Q: Which surface of the target does this antibody Fv cover? The target is an FeS cluster biogenesis domain-containing protein from Desulfobulbaceae.

Target sequence: MLTVTAAAIENLKGYMAQNKISTPIRVTIQRSCSGMGLALALDEKKTDDKVFEEDGITFVIDGDVLSSTGKITVDYLKSSGCGCSGDGGFNITSEKKLTSSAGGCGGSCSSGCSC

Starting design: VH: QVQLQESGPGLVKPSETLSLTCTVSGGSISSSNYLWGWIRQPPGKGLEWIGSIDHSGSTDYNPSLKSRVTISVDTSKNQFSLKMNSMTAADTAVYYCARAYNPNLPPGFVNIYRYFDYWGQGTLVTVSS VL: QSALTQPPSVSGAPGQRVAISCTGSSANILKTIDYHWYQQLPRTAPKLLIYGNKKRPSGVPDRFSGSQSGTSASLVITGLQPEDEADYFCQSYDYLNGPWVFGTGTKVTVL

Structure prediction before any mutation:
């Protein structure tokens, strides 16, 4: 199950219109210093994706990933909480905790964000 | 439209340092939308990624080569360069520079497509005593 | 580092179908690995042929197609033409773990 907030929809529409993007939006796993998290990506629909339509935007999530996360919420926060930028950003959360990672930042946390 | 051209010596002695430069034309190395990479191909064999650099000088290296590779960028000359220390006969290859797409994405997005869309013509580097 | 495994060669007559496999050593359990393909004509640089598993850049004929399943990807050439005689390389990127990995290459011969 996927929930996309009104703030997220508004900002996605703006970004997609400004950049002339019409591809689906994928919810995918990314590595973070605290373990694994979720992120958005520009992608095409793939086999075994679960498809969600929200206010004219197509979202895709791999079925196995969705089973691991449970309910996913896509939000847009004006202040990201990271402190790297004042412009805000998309915040993607899940019902279930993703498996913790021992991998850490891999030595690439030069941007000053928390690791 | 964008063109990449490798330059440097074609012959290097064992234990010496290879130094190659890639000159970019028809595009800007200062653009944050791209990564600039080095890839090599031993004669009759496959391709091996060496490393990459972005407009800000941030690098990423093949772990198997990292101890002896340095990639740098000179935005004023629209060039990026490869130095590889301690060359051996096993390093004989055609060396390519190439461009990878690296779009600016909003916070909360990642780029999942990593491929090289434009390649230089390559330069053969032979390591021989 | 491990290269992606490809057959050393495949061949076909003009008009036939050939398929090239590309196999990684790691399972794609988290679905974070995508595959790309390059064509290398004799004595030339590689040229992007397929990206994102199945997408064709402008100018690549639709007789070239790609697919991905499990730890494998496949490039299919239908309606084989004499100008398709080249080396073909797959490349993967695991956007969770990196790094860039190229295949061992496949020589396609048109009989």
């Amino acid at each position: 199950m996927l929930t996309v907030t009104a703030a997220a929809i508004e900002n996605l529409k703006g970004y997609m219109a400004q950049n002339k993007i019409s591809t689906p939006i994928r919810v995918t796993i990314q590595r973070s210093c605290s373990g694994m998290g979720l992120a958005l990506a520009l992608d095409e629909k793939k086999t075994d994706d679960k498809v969600f339509e929200e206010d004219g935007i197509t979202f895709v999530i791999d079925g196995d990933v969705l089973s691991s996360t449970g309910k996913i919420t896509v939000d847009y926060l004006k202040s990201s909480g990271c402190g790297c930028s004042g412009d805000g950003g998309f915040n993607i959360t899940s019902e279930k905790k993703l498996t913790s990672s021992a991998g850490g930042c891999g030595g690439s946390c030069s941007s000053g964000c928390s690791c | 439209q964008v063109q990449l051209q490798e330059s440097g010596p074609g012959l290097v002695k064992p234990s010496e340092t290879l130094s190659l430069t890639c000159t970019v034309s028809g595009g800007s190395i200062s653009s944050s939308n791209y990564l600039w990479g080095w890839i090599r191909q031993p004669p009759g064999k496959g391709l091996e990624w060496i490393g990459s650099i972005d407009h800000s000088g941030s690098t990423d290296y093949n772990p198997s080569l990292k101890s002896r590779v340095t990639i740098s960028v000179d935005t004023s000359k629209n060039q990026f360069s490869l130095k590889m220390n301690s060359m051996t006969a096993a390093d004989t290859a055609v060396y390519y520079c190439a461009r990878a797409y690296n779009p600016n994405l909003p916070p909360g997005f990642v780029n999942i497509y990593r491929y090289f869309d434009y390649w230089g013509q390559g330069t053969l580097v032979t390591v021989s005593s | 580092q491990s290269a992606l495994t490809q057959p050393p060669s495949v061949s076909g007559a003009p008009g036939q179908r050939v398929a090239i496999s590309c196999t990684g050593s790691s399972a794609n359990i988290l679905k974070t690995i995508d595959y790309h393909w390059y064509q290398q004509l004799p004595r030339t640089a590689p040229k992007l042929l397929i990206y994102g598993n199945k997408k064709r850049p402008s100018g690549v004929p639709d007789r070239f197609s790609g697919s991905q399943s499990g730890t494998s990807a496949s490039l299919v050439i239908t309606g084989l033409q004499p100008e398709d005689e080249a080396d073909y390389f797959c490349q993967s990127y695991d956007y969770l773990n990196g790094p860039w990995v190229f295949g061992t290459g496949t020589k396609v011969t048109v009989l």

A: It covers a group of strands and the neighboring helices and loops. CDR-H3 lies against a hydrophobic patch that includes Leu40, Leu42 and Phe90, while the light chain meets charged residues such as Arg31, Glu44, Lys46 and Asp62. Binder residues carry H: or L: for the heavy or light chain, target residues have no prefix, and numbering is sequential along each chain. All structures, gains, losses and neutral effects here are computed rather than measured.

Q: What does the swap H:Gly108Phe do?

A: It brings a large predicted loss. This CDR-H3 glycine makes a backbone hydrogen bond with Leu40. Phenylalanine rests against Gly89 and Phe90 instead, the binder shifts, and the backbone bond between H:Pro107 and Phe90 also disappears. The loop probably has no room for the ring.

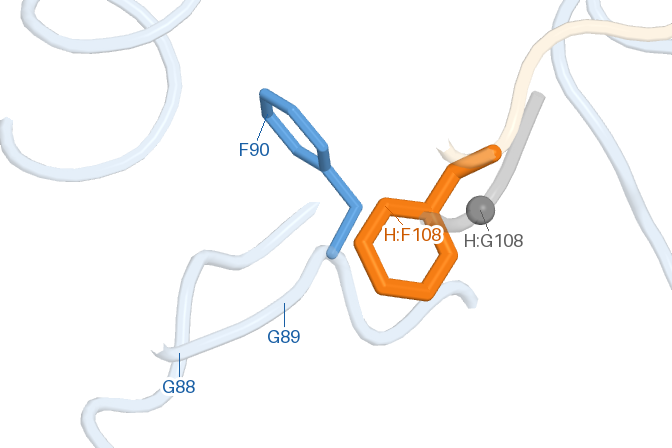
H:Gly108Phe near Gly88, Gly89 and Phe90, with the old side chain gray, the new one orange and target residues blue. In every panel, a dashed line is a polar contact in that particular model; some don't hold up in repeat predictions, and the text doesn't count them.

Q: What about H:Pro107Trp + H:Val110Thr, in the same loop?

A: The pair is predicted to be neutral, so the starting design stays. Tryptophan keeps proline's contacts with Gly89 and Phe90 and also reaches Cys84 and Cys113. Threonine keeps valine's contacts and adds a hydrogen bond to Gln30. Extra contacts evidently need not improve a design.

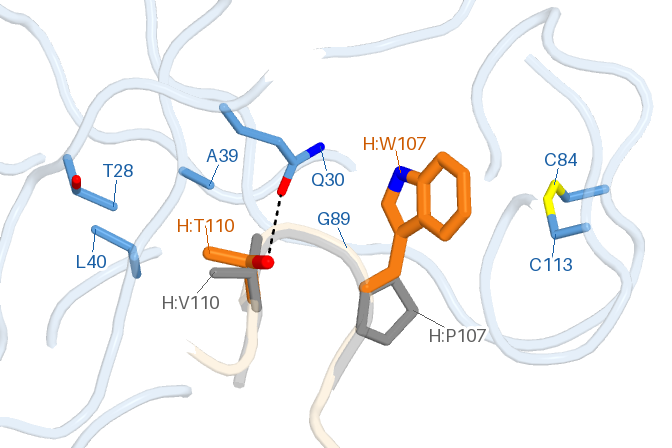
H:Pro107Trp + H:Val110Thr with Gln30, Ala39, Cys84, Gly89 and Cys113.

Q: And H:Pro107Leu + H:Gly108Phe?

A: This step is predicted to be strongly deleterious. Leucine loses proline's hold on Gly89 and Phe90, while phenylalanine trades the Leu40 backbone bond for contact with Tyr15, Gly89 and Phe90. The binder moves, and H:Phe109 leaves Phe90. Since H:Gly108Phe is costly alone, leucine's share is unclear.

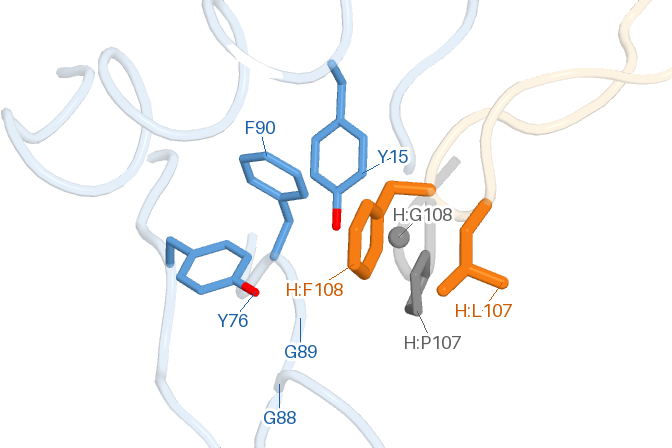
H:Pro107Leu + H:Gly108Phe beside Tyr15, Gly89 and Phe90.

Q: How does H:Pro106Gly + H:Gly108Ser fare?

A: It gives a predicted loss. Glycine gives up proline's packing against Tyr15 and Phe90. Serine keeps the Leu40 bond and adds one to the Phe90 backbone, but H:Pro107 loses its own bond there. A looser loop, crowding by serine, or both could be responsible.

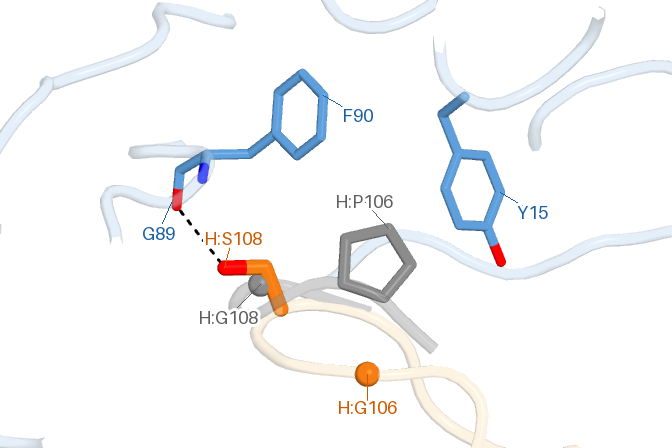
H:Pro106Gly + H:Gly108Ser near Tyr15, Gly89 and Phe90.

Q: What happens with H:Val110Thr alone?

A: There is a predicted gain, making this the best design so far. Threonine has nearly valine's shape and retains the Ala39 contact and Leu40 backbone bond. Its hydroxyl also hydrogen-bonds to Gln30, which valine only touched, and that polar match likely explains the benefit.

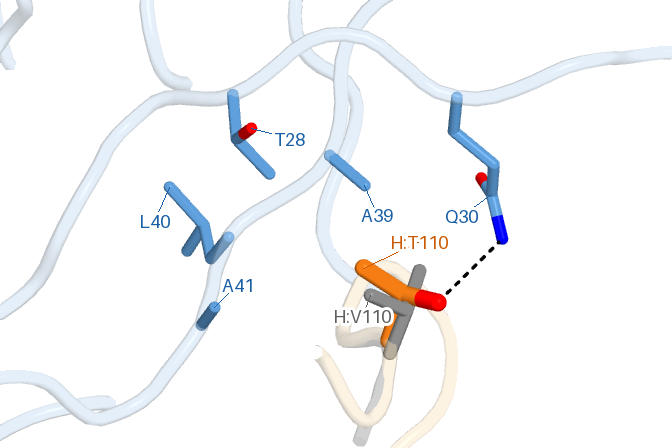
H:Val110Thr among Thr28, Gln30, Ala39, Leu40 and Ala41.

Q: With that threonine in place, what does L:Lys31Ser do?

A: It is predicted to be deleterious. The CDR-L1 lysine forms a salt bridge with Asp62, whereas serine finds no lasting partner. This acidic patch appears to suit a long, positively charged side chain.

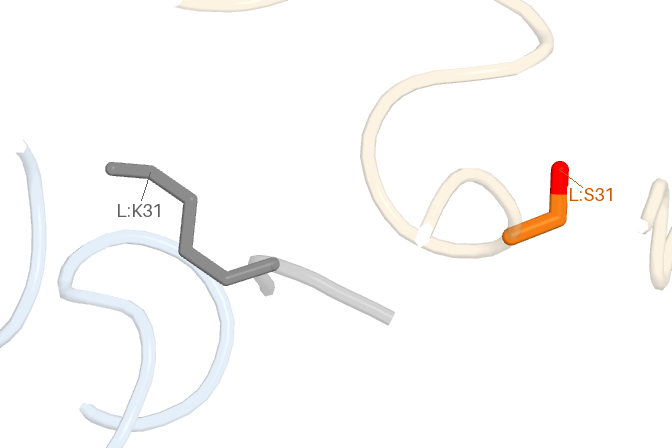
L:Lys31Ser, with the old binder overlaid on the new pose and no target residue near enough to draw.

Q: And H:Thr110Gln, back in CDR-H3?

A: A predicted loss follows. Glutamine keeps the Leu40 backbone bond and touches Gln30, but threonine's hydrogen bond to Gln30 and contact with Ala39 are gone, and the binder shifts. Polarity alone seems insufficient, and a short, branched shape probably matters too.

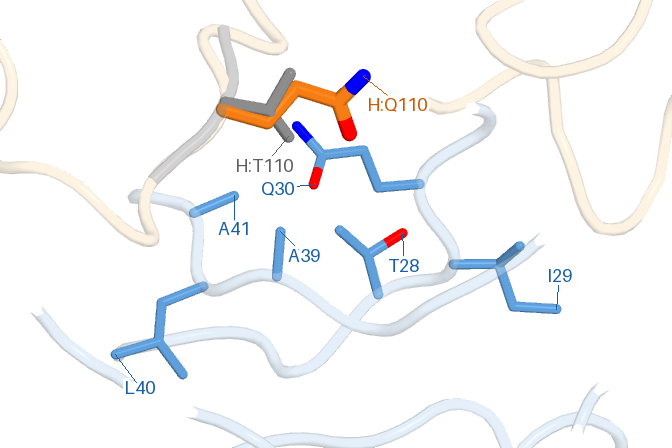
H:Thr110Gln beside Gln30, Ala39 and Leu40.

Q: What comes of L:Asp94Asn + L:Leu96Phe in CDR-L3?

A: Together they are predicted to be deleterious. Neither aspartate nor asparagine at L:94 contacts the target consistently. Leucine only grazes Arg31 and Met36, while phenylalanine settles against Met36. These contacts do not explain the loss.

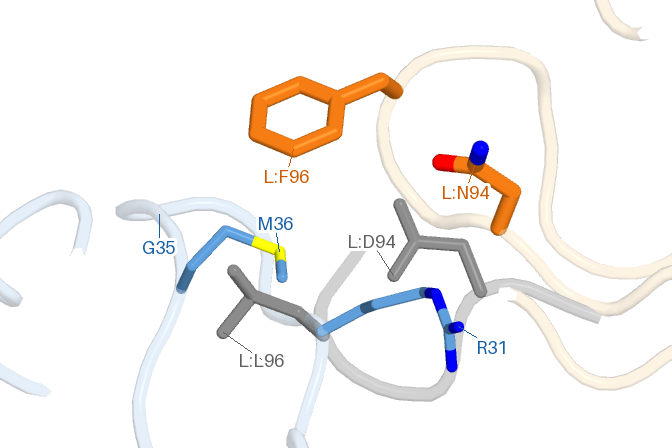
L:Asp94Asn + L:Leu96Phe near Arg31, Gly35 and Met36, with the old binder overlaid on the new pose.

Q: How about L:Thr32Gly + L:Asp34Asn in CDR-L1?

A: This pair is predicted to be beneficial and joins H:Val110Thr in the best design so far. Threonine has no stable contact, while glycine brushes Arg26, Asp43 and Lys46. Asparagine replaces aspartate's salt bridge to Lys46 with a hydrogen bond. Elsewhere, H:Tyr113 gains packing against Asp43, and L:Lys31 against Asp64. Less bulk and less negative charge may ease the approach to Asp43, but neither swap can be credited separately.

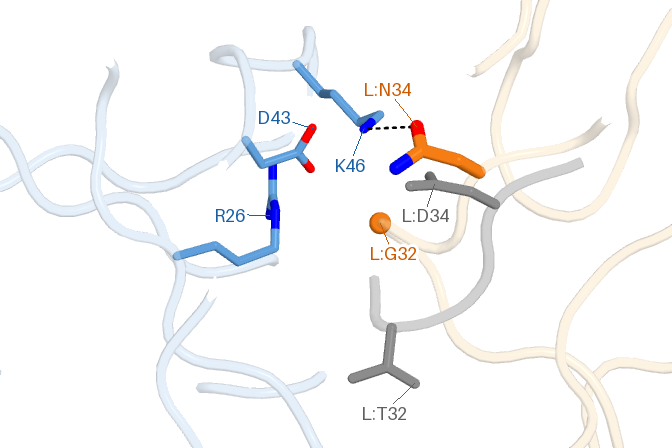
L:Thr32Gly + L:Asp34Asn near Arg26, Asp43 and Lys46, with the old binder overlaid on the new pose.

Q: What does H:Tyr113Asn do in CDR-H3?

A: It is predicted to be neutral and is not kept. Tyrosine touches and hydrogen-bonds to Asp43, whereas asparagine makes no persistent contact, and L:Leu30 also leaves Ile29. However, L:Asn34 picks up a hydrogen bond to Asp43, which may compensate.

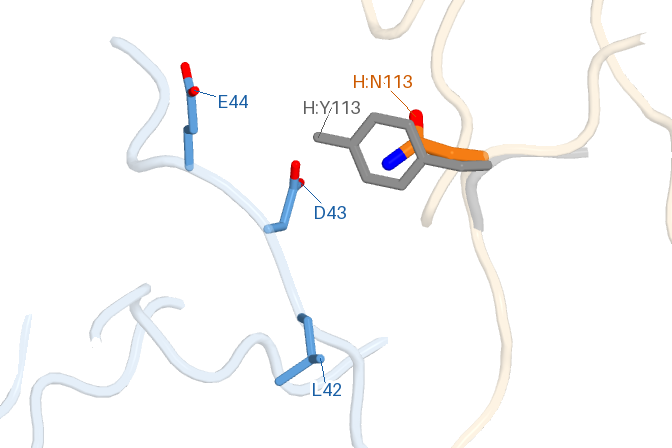
H:Tyr113Asn beside Leu42, Asp43 and Glu44.

Q: And H:Gly108Ser + L:Tyr95Asp?

A: The predicted loss is large. Serine again bonds to Leu40 and Phe90 while H:Pro107 loses its Phe90 bond. In CDR-L3, tyrosine's backbone bond to Arg31 and packing against Met36 give way to aspartate's faint contact with Gln30 and Arg31. The binder shifts, and either swap could contribute.

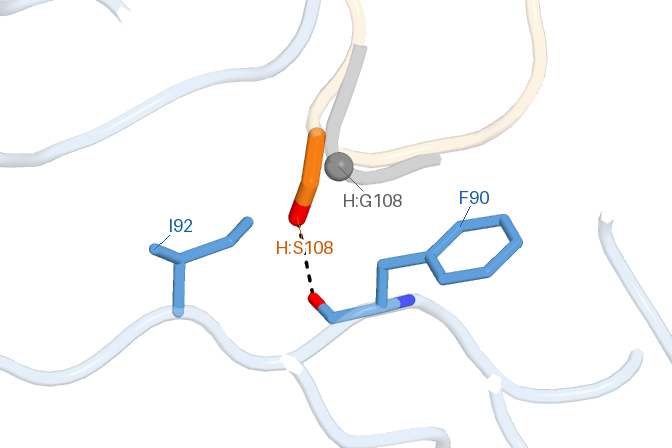
H:Gly108Ser with Phe90 and Ile92.

Q: What is the effect of H:Gly108Leu by itself?

A: It is predicted to be strongly deleterious. Leucine touches Tyr15 and Leu40 but lacks glycine's backbone bond. As the binder moves, H:Pro107 loses its Phe90 bond, H:Phe109 leaves Phe90, and H:Thr110 leaves Ala39. Even beside a hydrophobic patch, a greasy side chain here seems to dislodge its neighbors.

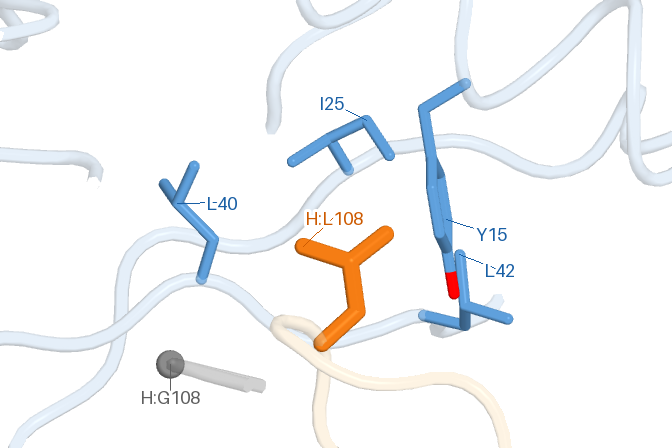
H:Gly108Leu near Tyr15, Ile25, Leu40 and Leu42, with the old binder overlaid on the new pose.

Q: How does H:Tyr101Pro + L:Tyr95Pro turn out?

A: It yields a predicted gain, and both swaps enter the best design so far. Neither residue at H:101, in CDR-H3, holds a target contact. At L:95, proline lies against Gln30 where tyrosine lay against Met36, and its backbone bonds to that of Arg31. L:Leu96 gains contact with Ile29 and Met36, although L:Leu30 loses packing against Ile29, and L:Lys31 against Asp64. Proline may steady either loop in a suitable shape, but the separate effects are unknown.

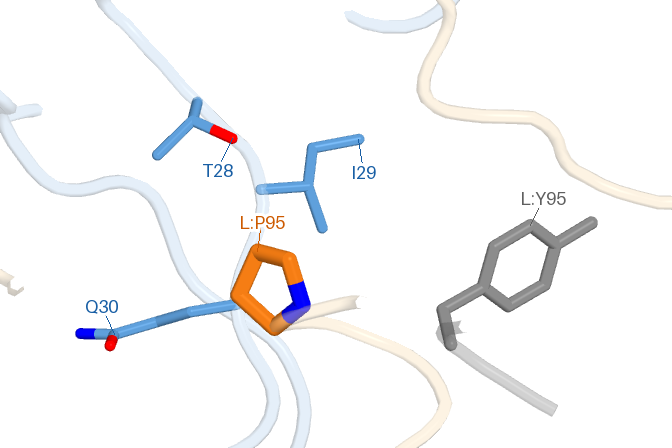
L:Tyr95Pro near Thr28, Ile29 and Gln30, with the old binder overlaid on the new pose.

Q: What about L:Asn34Met?

A: That swap produces a predicted loss. Asparagine hydrogen-bonds to Asp43 and Lys46, while methionine merely leans on Lys46. The bonds from H:Thr110 to Gln30 and L:Pro95 to Arg31 also vanish, as does the salt bridge between L:Lys54 and Glu44. This charged spot seems to need a polar partner.

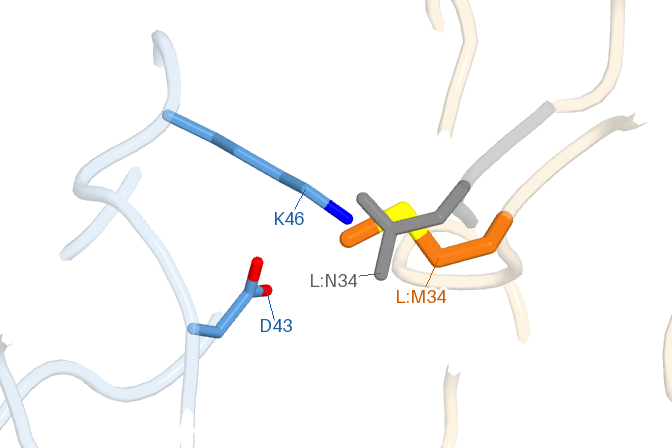
L:Asn34Met beside Asp43 and Lys46.

Q: And H:Gly108Leu + L:Leu30His?

A: The combination is predicted to be highly deleterious. Leucine at H:108 keeps the Leu40 backbone bond this time and touches Phe90, but H:Pro106 leaves Phe90, and H:Pro107 loses its Gly89 contact and Phe90 bond. In CDR-L1, histidine lacks even leucine's light contact with Thr28, Ile29 and Val65. The result resembles H:Gly108Leu alone, leaving histidine's role uncertain.

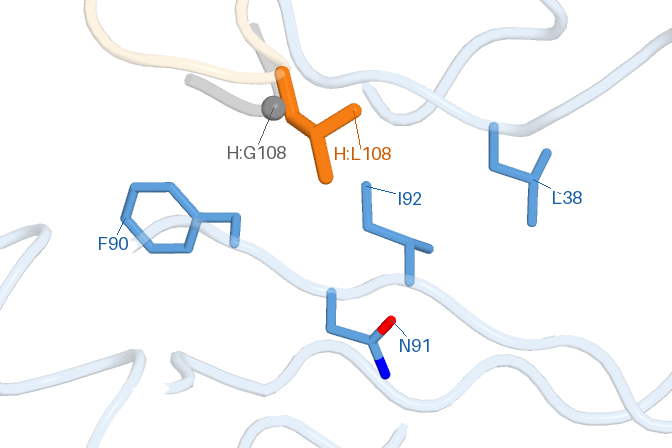
H:Gly108Leu among Leu38, Phe90, Asn91 and Ile92.

Q: Which design is best overall?

A: The one carrying H:Tyr101Pro + H:Val110Thr + L:Thr32Gly + L:Asp34Asn + L:Tyr95Pro. It shows a large predicted gain over the start, and its interface is modelled with confidence.

Final design: VH: QVQLQESGPGLVKPSETLSLTCTVSGGSISSSNYLWGWIRQPPGKGLEWIGSIDHSGSTDYNPSLKSRVTISVDTSKNQFSLKMNSMTAADTAVYYCARAPNPNLPPGFTNIYRYFDYWGQGTLVTVSS VL: QSALTQPPSVSGAPGQRVAISCTGSSANILKGINYHWYQQLPRTAPKLLIYGNKKRPSGVPDRFSGSQSGTSASLVITGLQPEDEADYFCQSYDPLNGPWVFGTGTKVTVL

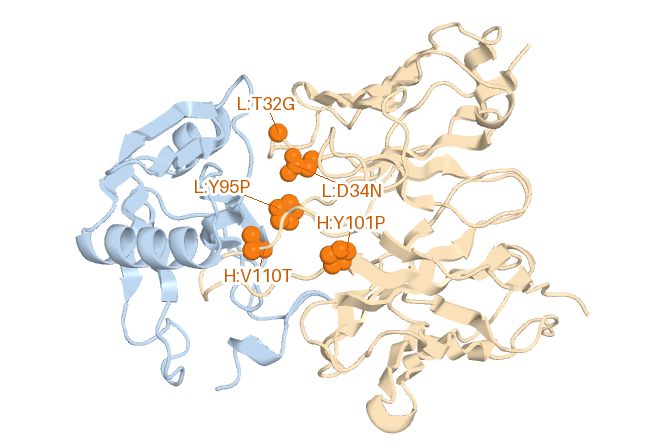
The whole final complex, with the target pale blue, the binder pale orange and side chains that differ from the start as orange spheres.

Q: What does this target want from a binder?

A: The predictions favor a CDR-H3 whose backbone bonds to Phe90 through H:Pro107 and to Leu40 through H:Gly108 and H:Thr110. Around those bonds, H:Pro106 covers Tyr15 and Phe90, and aromatic H:Phe109 sits among Leu12, Ile25, Leu40, Leu42 and Phe90, though no swap tests it. At H:110, a short, branched side chain with a hydroxyl for Gln30 does best. H:Tyr113 appears more replaceable.

In the light chain, they favor a positive charge at L:31 for Asp62 or Asp64, and glycine at L:32 together with asparagine at L:34 by Asp43 and Lys46. Proline at L:95, beside Gln30 and Arg31, is favored in company with proline at H:101.

They disfavor serine at L:31, methionine at L:34 and the longer glutamine at H:110. Above all, they favor keeping glycine at H:108, since every design with phenylalanine, leucine or serine there loses the neighboring backbone bond to Phe90 and shows a predicted loss.